# Designing an antibody Fv against a BolA-like protein

The target is the BolA-like protein from Eutreptiella gymnastica: MATTAELIDRMGDENTFKVMFQEKLEAKHVEVANQSGACTGMKLDVLVVSDLFEGKKVIDRQRMVNAVVADQLADGTIHALTIKTKTVEQWEKMQAEKSS

The starting Fv, numbered sequentially along each chain, is: VH: EVQLLESGGGLVQPGGSLRLSCAASGFDFDLSMMSWVRQAPGKGLEWVSAIFFDDDSTYYADSVKGRFTISRDNSKNTLYLQMNSLRAEDTAVYYCAKFHIFRGAIDFWGQGTLVTVSS VL: DIQMTQSPSSLSASVGDRVTITCRASQSVGSYLNWYQQKPGKAPKLLIYAASKLYSGVPSRFSGSGSGTDFTLTISSLQPEDFATYYCQQSLEVTFTFGQGTKVEIK

Computed backbone of the complex, before any changes:
Amino acid sequence: MATTAELIDRMGDENTFKVMFQEKLEAKHVEVANQSGACTGMKLDVLVVSDLFEGKKVIDRQRMVNAVVADQLADGTIHALTIKTKTVEQWEKMQAEKSS
Amino acid sequence: EVQLLESGGGLVQPGGSLRLSCAASGFDFDLSMMSWVRQAPGKGLEWVSAIFFDDDSTYYADSVKGRFTISRDNSKNTLYLQMNSLRAEDTAVYYCAKFHIFRGAIDFWGQGTLVTVSS
Amino acid sequence: DIQMTQSPSSLSASVGDRVTITCRASQSVGSYLNWYQQKPGKAPKLLIYAASKLYSGVPSRFSGSGSGTDFTLTISSLQPEDFATYYCQQSLEVTFTFGQGTKVEIK
């Protein structure tokens, strides 16, 4: 019988962080790329698309993203975090321009 | 906002088949564990099935195992339940459900679609 | 499968009453225990997850307690909008079994 904890353990690092960002920031779209080699700590590039960023300054959006993984930043699991944020409106405008 | 919209319910004879759909929006469907939960008229909630997003593993209640198949199409943001060999006791409202894996709970439910299995 | 048993099956209460509903699991589920509220003709909604954690937007008069096999949902001061059926659910094992429900009615 599969448990919820076992399902979480089966996810890879990138999928674990994608799900964390999606669920904690109510994201419509999430991209996570692990840029690390076999060295210390992960270097993550993230894109988070969420309506929660509406009306927020860039610094506040970045603080919201950092807060999701604060424990992993503090204990060194994540060595570096590069953050891009978009509102859903911003993201949809970008996607429409790419299709034109 | 998260939306889950079920369709495909209806009246079907015992032994028949029916396919339910759930159109999802407002979240990254590709990263979501999805489930079906049913409720017979006047009765309580019964978990039916789940599908895990990472490896598409599927899980079923014993009462439906071998007869129902859960599946997903990420290109259409749609969850499915194929129901075969239907019985009167399968009569219920069927809810699409989004499972929040870190909270260990269903945080969003659809409105439900009614399946009636009757001669 | 882990069986979930709720008590009572129904109760009558007045606005302002303290209401307590219990849920017992046939084996330990740790803290993987959820509470849902359902009104007639509507889908359920999440109230409490992880035994005691209040879901976003849920009024603070709702609280959950317990671990292992014995769990309690408490409504500290019942409001008119709280008349509904309440379900517990274990989420330790993927076969996410529900209790049979507790109907809370107006006295």

Nothing here has been tested in an assay: the structures and all effects on binding are a model's predictions.

1. What does VH F52I do in CDR-H2? It is predicted to be tolerated but brings no gain, so the starting design remains the parent sequence, the one on which the next trial builds. Phe52 rests against the target's Leu7 and Met11, while the smaller isoleucine reaches only Leu7. Its neighbours adjust, with VH Asp54 trading a hydrogen bond to target Asn15 for a salt bridge to Arg10. The gains and losses may simply cancel.

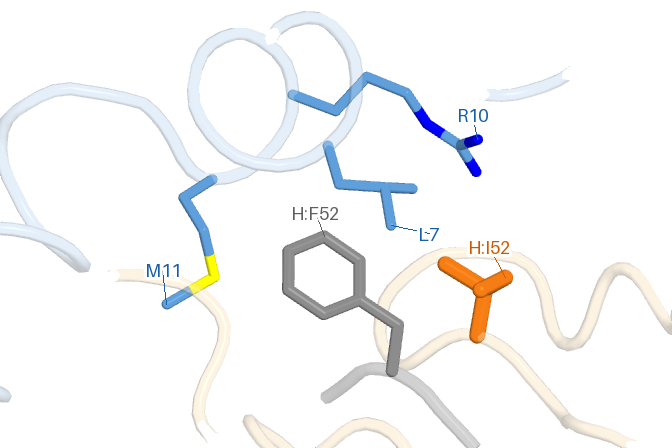
VH F52I, with the old side chain in gray, the new one in orange, and target Leu7, Arg10 and Met11 in blue. Each close-up shows one of several predicted models, with close polar atoms joined by dashes; the text goes by what most predictions agree on, which may be fewer bonds.

2. How does VH G26N, in CDR-H1, fare? Predicted binding is essentially unchanged, and the mutation is not kept. Glycine only grazes the target's Lys28, and asparagine does the same. The added amide finds no steady partner at this edge of the interface.

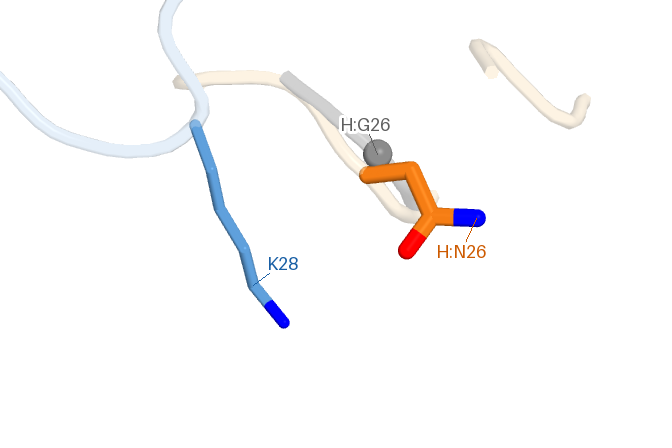
VH G26N beside target Lys28.

3. What happens with VH H100R in CDR-H3? It is predicted to strengthen binding and joins the parent sequence. Histidine lies against the target's Glu23 and hydrogen-bonds to it. Arginine still lies there, bonding to the Glu23 backbone, but also forms a salt bridge with target Glu26. Nearby, VH Arg103 gains its own salt bridge to Glu26 and a backbone hydrogen bond to Glu23. A long, positively charged side chain appears well suited to this acidic patch.

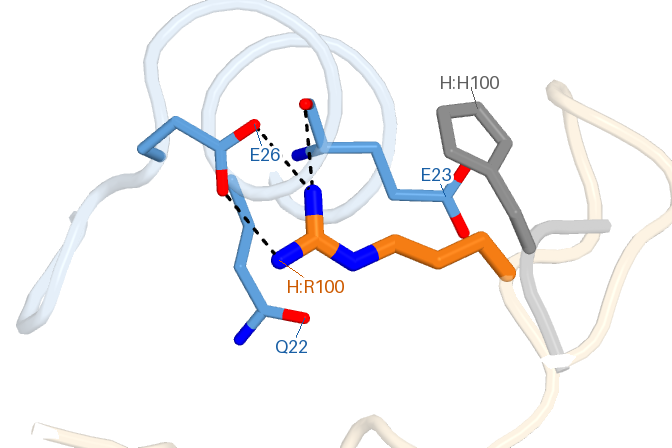
VH H100R with target Gln22, Glu23 and Glu26.

4. What is the effect of VH G104A, further along CDR-H3? Predicted binding is reduced, so glycine stays. Gly104 has no lasting contact with the target, and alanine merely brushes target Thr4. The losses lie elsewhere in the loop: VH Ile101 leaves target Leu7, and VH Arg103 loses its bonds to Glu23 and Glu26. Glycine allows backbone shapes and tight fits that other residues resist, so even a methyl group may disturb the loop.

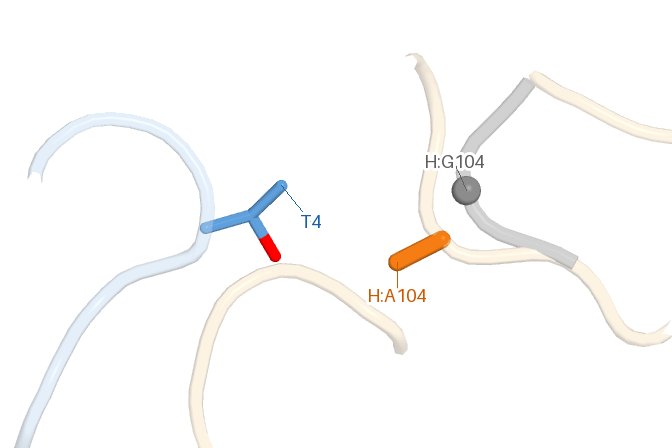
VH G104A near target Thr4.

5. How does VH G26E affect the design? Predicted binding is about the same, and the parent sequence stands. Glutamate forms a salt bridge with the target's Lys28, where glycine has no steady contact, while VH Arg103 loses its backbone hydrogen bond to target Glu23. Salt bridges at an interface's rim compete with water, which may be why this one adds so little.

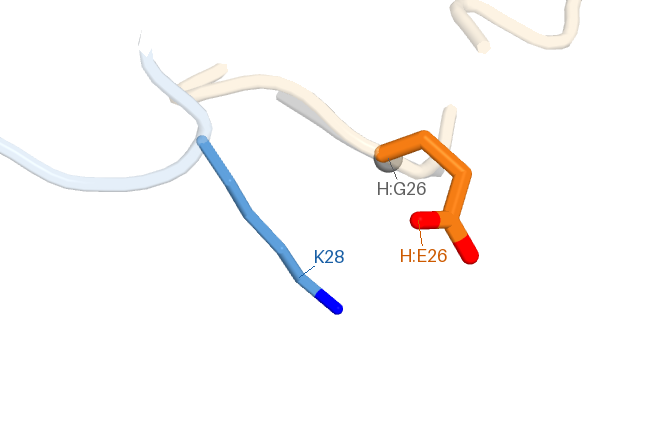
VH G26E and target Lys28.

6. What comes of VH F52S/VL Y32D, which changes CDR-H2 and CDR-L1 together? The pair is predicted to be severely damaging and is discarded. In the parent sequence, VH Phe52 contacts the target's Leu7, Arg10 and Met11, and VL Tyr32 leans on target Thr4. The variant cannot be placed reliably on the target, so its contacts are unknown. Replacing both rings with small polar groups probably removes important packing, but neither mutation can be blamed alone.

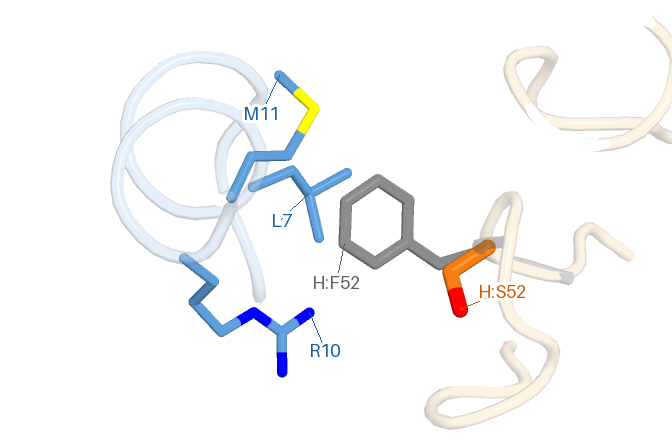
VH F52S with target Leu7, Arg10 and Met11, the variant overlaid on the parent's pose.

7. What does VH Y59N, in CDR-H2, do? It is predicted to weaken binding greatly, and tyrosine is retained. Tyr59 sits against the target's Ala2 and Leu7 while hydrogen-bonding to Arg10. With asparagine, the model finds no dependable arrangement of the complex. An amide can also form hydrogen bonds, but it presumably lacks the reach and broad surface to do the tyrosine's work.

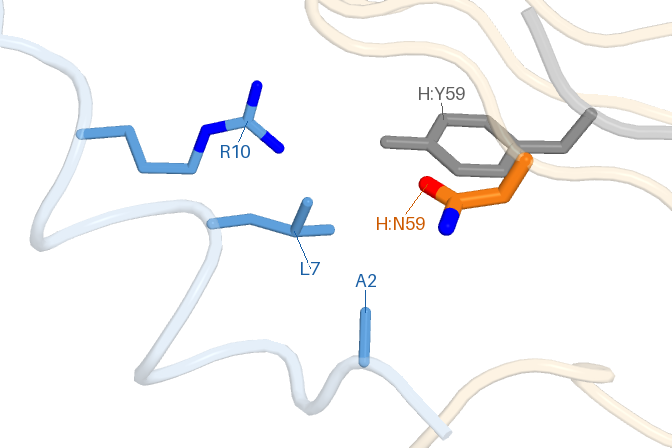
VH Y59N with target Ala2, Leu7 and Arg10.

8. How does VH D55N fare in the same loop? The variant is a poorer predicted binder and is dropped. Asp55 forms a salt bridge with the target's Arg10, whereas asparagine makes no stable contact, and VH Asp54 also loses its hydrogen bond to target Asn15. Since asparagine is nearly the same size as aspartate, the missing negative charge is the likely cause.

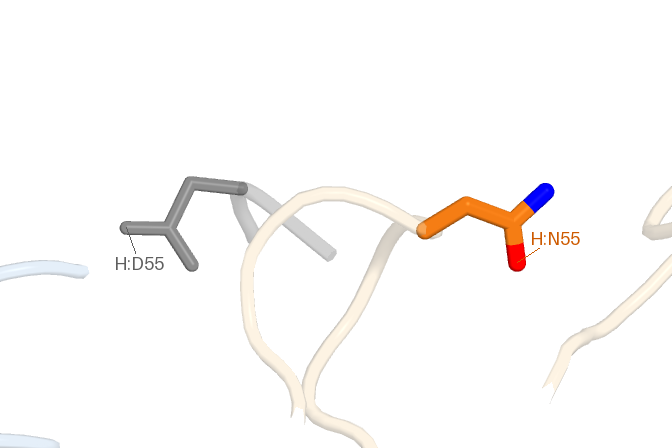
VH D55N, with the parent binder overlaid on the new pose and no target residue near enough to draw.

9. What about VH D55Q? Predicted binding is sharply reduced, so Asp55 stays. Glutamine likewise lacks the charge for a salt bridge to target Arg10, and it is longer by a methylene group. That length might be an added burden, but the modelled complex is too uncertain to show why this variant fares worse than the asparagine.

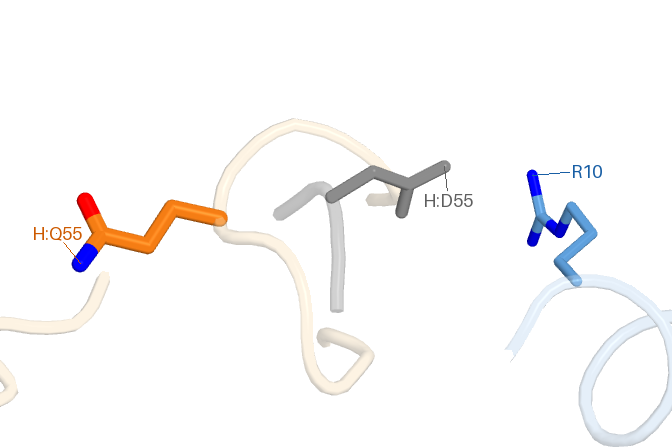
VH D55Q beside target Arg10, the variant overlaid on the parent's pose.

10. What follows from VH F53G, also in CDR-H2? It is predicted to weaken binding and is not carried forward. The phenyl ring covers the target's Met11 and Val19, and glycine has no side chain to put there. Other contacts shift, with VH Tyr59 leaving target Ala2 and VH Ile101 meeting target Thr4, but the simplest explanation is the loss of hydrophobic cover.

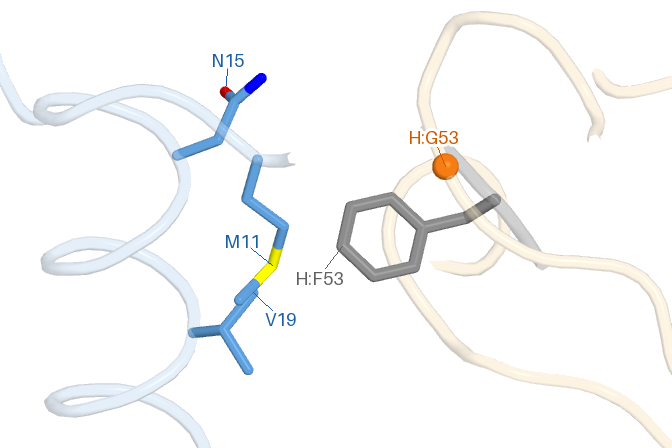
VH F53G with target Met11, Asn15 and Val19.

11. How does VH I106F/VL L92Y, spanning CDR-H3 and CDR-L3, turn out? The variant is a better predicted binder, and both mutations enter the parent sequence. VL Tyr92 keeps the leucine's backbone-to-backbone hydrogen bond with target Thr4 and adds packing against Thr3, which VL Glu93 now touches too. VH residue 106 has no steady target contact before or after. The closer fit around Thr3 is a plausible reason, though Phe106 could act indirectly, and the trial does not separate them.

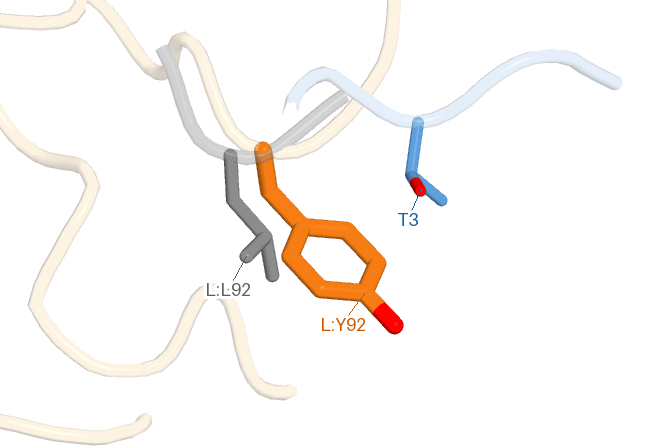
VL L92Y beside target Thr3.

12. What does the combination VH F53G/R100Y do? It is predicted to be tolerated, leaving the parent sequence as it is. Gly53 again gives up the target's Met11 and Val19. Tyr100 stays against target Glu23, without the arginine's bond to its backbone, and reaches Glu26 with a hydrogen bond in place of the salt bridge. VH Leu31 also gains contact with target Asn15. Because F53G alone is unfavorable in trial 10, tyrosine may be compensating, although the parent sequence differs between the trials.

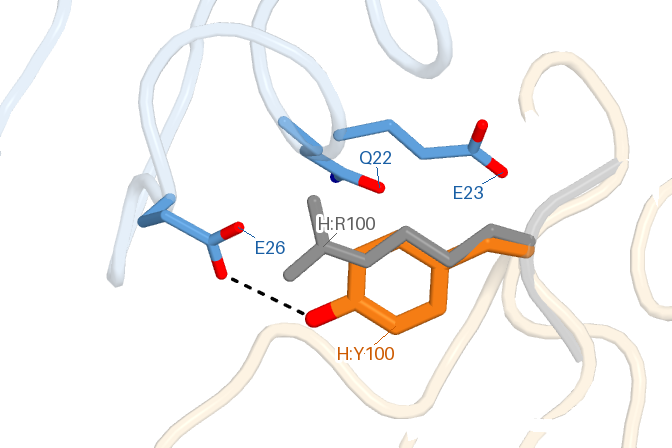
VH R100Y with target Gln22, Glu23 and Glu26.

13. What is the result of VH M33I in CDR-H1? It is predicted to be damaging, and methionine stays. Met33 touches the target's Leu7, and isoleucine does not. VH Phe52 and Asp54 also lose contact with target Met11, and Asp54 no longer bonds to Asn15, which VH Phe53 now touches. Isoleucine is hydrophobic too, but it is shorter and branches near the backbone, so reach and shape seem to matter here.

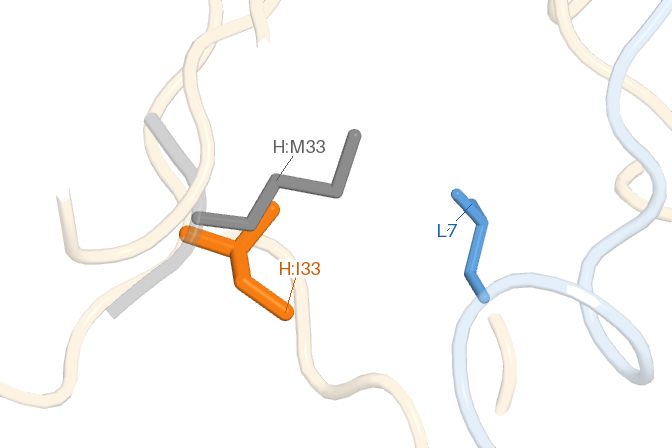
VH M33I near target Leu7.

14. How does VH D28N, in the same loop, affect things? Predicted binding is effectively unchanged, and the mutation is set aside. Asp28 hydrogen-bonds through its backbone to the target's Gln22, while asparagine only skims that residue. In this parent sequence, neither that bond nor the charge seems to count for much, in contrast to the charge of VH Asp55.

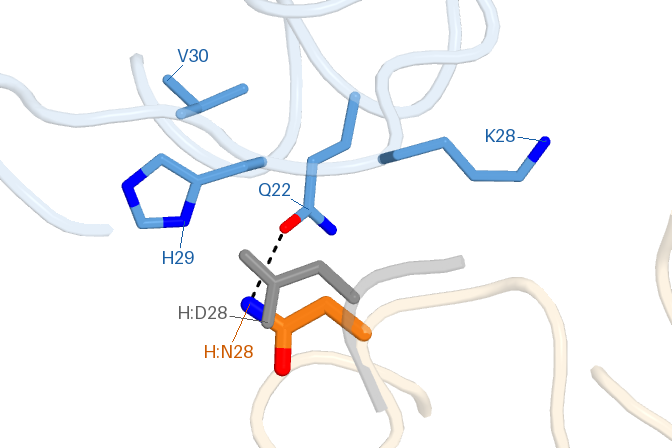
VH D28N with target Gln22, Lys28, His29 and Val30.

15. What happens with VH R100N? Predicted binding is reduced, so arginine remains. Asparagine still touches and hydrogen-bonds to the target's Glu23, but the link to Glu26 is gone, as are the backbone hydrogen bonds from VH Ile101 and Phe102 to Glu23. That glutamate gains a salt bridge with VH Lys98, yet also comes near the like charge of VH Asp107. The short side chain appears unable to span the acidic patch as arginine and tyrosine do.

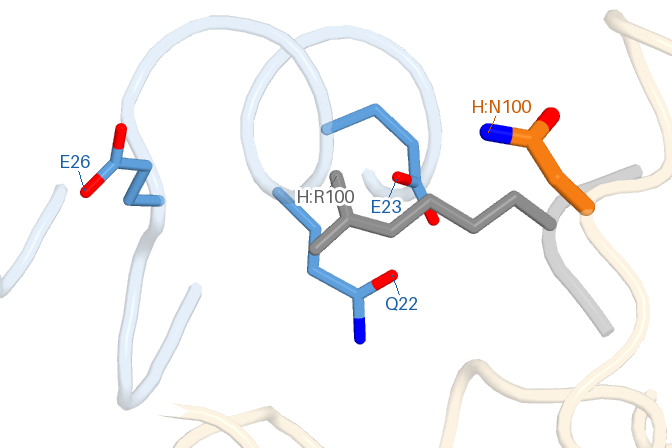
VH R100N with target Gln22, Glu23 and Glu26.

16. What does VH S32N do in CDR-H1? It is predicted to be advantageous and becomes part of the parent sequence. Serine scarcely reaches the target's Gln22, whereas the longer asparagine forms a hydrogen bond with it. VH Asp28 switches its bond from Gln22 to target His29, and VH Arg103 gains hydrogen bonds to target Glu23 as VH Arg100 loses its own. The benefit may come from both the new amide contact and this rearranged network.

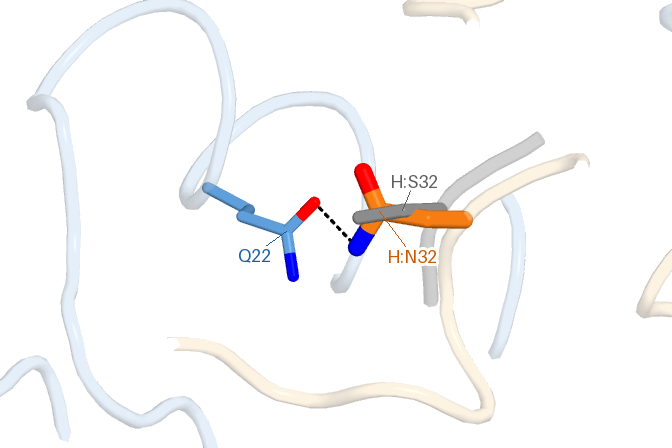
VH S32N beside target Gln22.

17. How does VL Y92F fare in CDR-L3? It is predicted to be neutral, and tyrosine is kept. Phenylalanine preserves the packing against the target's Thr3 and the main-chain hydrogen bond with Thr4. The tyrosine's hydroxyl therefore looks dispensable, suggesting that whatever this side chain contributes comes from its ring.

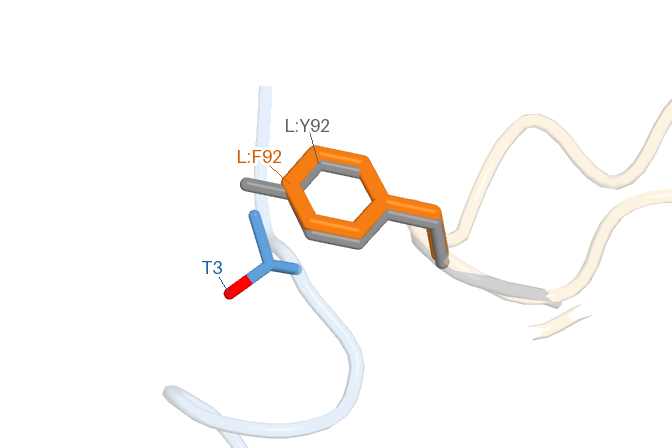
VL Y92F next to target Thr3.

18. What comes of VH S57E in CDR-H2? The variant is a poorer predicted binder, so serine stays. Ser57 hydrogen-bonds to the target's Arg10, while glutamate lies along that arginine and forms a salt bridge. Some contacts appear elsewhere, including VH Tyr59 with target Leu7, but VH Asp28, Leu31 and Asp54 lose target His29, Val19 and Met11, respectively. The larger side chain may shift the binder's seating, though the contacts do not clearly explain the result.

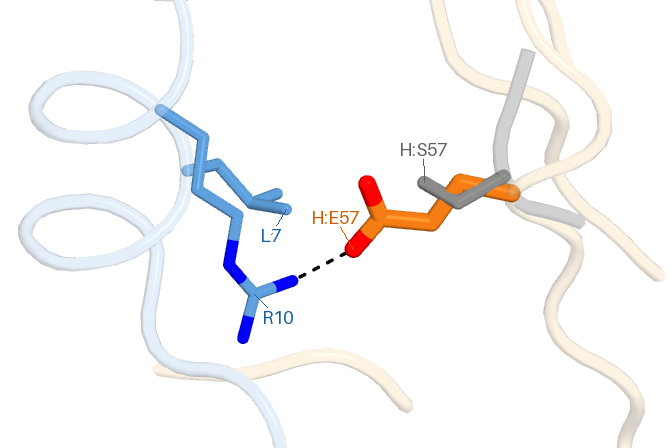
VH S57E with target Leu7 and Arg10.

The best design overall carries VH S32N/H100R/I106F and VL L92Y, and it is a far better predicted binder than the start, with a confidently modelled interface. Its sequence is: VH: EVQLLESGGGLVQPGGSLRLSCAASGFDFDLNMMSWVRQAPGKGLEWVSAIFFDDDSTYYADSVKGRFTISRDNSKNTLYLQMNSLRAEDTAVYYCAKFRIFRGAFDFWGQGTLVTVSS VL: DIQMTQSPSSLSASVGDRVTITCRASQSVGSYLNWYQQKPGKAPKLLIYAASKLYSGVPSRFSGSGSGTDFTLTISSLQPEDFATYYCQQSYEVTFTFGQGTKVEIK

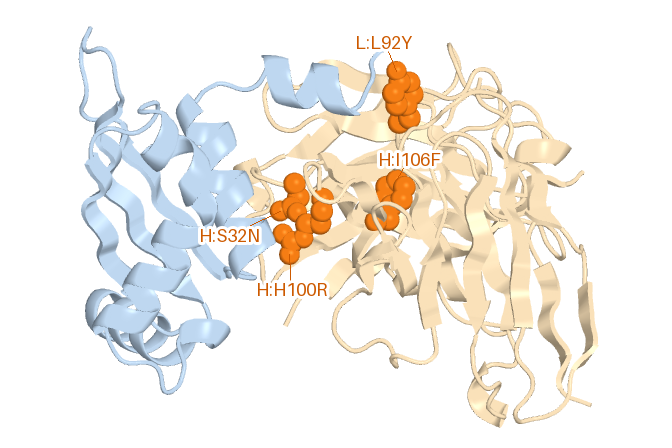
The final complex, with the target in pale blue, the binder in pale orange, and side chains that differ from the start as orange spheres.

What does this target want from a binder? The predictions favor hydrophobic cover over its helical residues Leu7, Ile8, Met11, Val19 and Met20, supplied by VH Met33, Phe52, Phe53, Ile101 and Phe102. Isoleucine can stand in at VH position 52, but not at 33. Around target Arg10, they favor a negative charge at VH 55, the small serine at 57 and tyrosine at 59.

On the polar side, the predictions favor a side chain at VH 100 long enough to lie on target Glu23 and reach Glu26, with arginine the best supported, and an asparagine at VH 32 to meet target Gln22. The target's N-terminal segment is held by backbone hydrogen bonds from VL Ser91, Tyr92 and Val94, with VL Tyr32 against target Thr4. Either tyrosine or phenylalanine suits VL 92, although the predicted gain from a ring there is seen only alongside VH Phe106.

The changes to avoid, by these predictions, are neutral amides at VH 55, asparagine at VH 59 or 100, alanine in place of VH Gly104, glycine alone at VH 53, and small polar residues at VH 52 and VL 32 together. An extra salt bridge is not enough in itself: glutamate makes one at VH 26 with no predicted benefit, and at VH 57 with a predicted cost.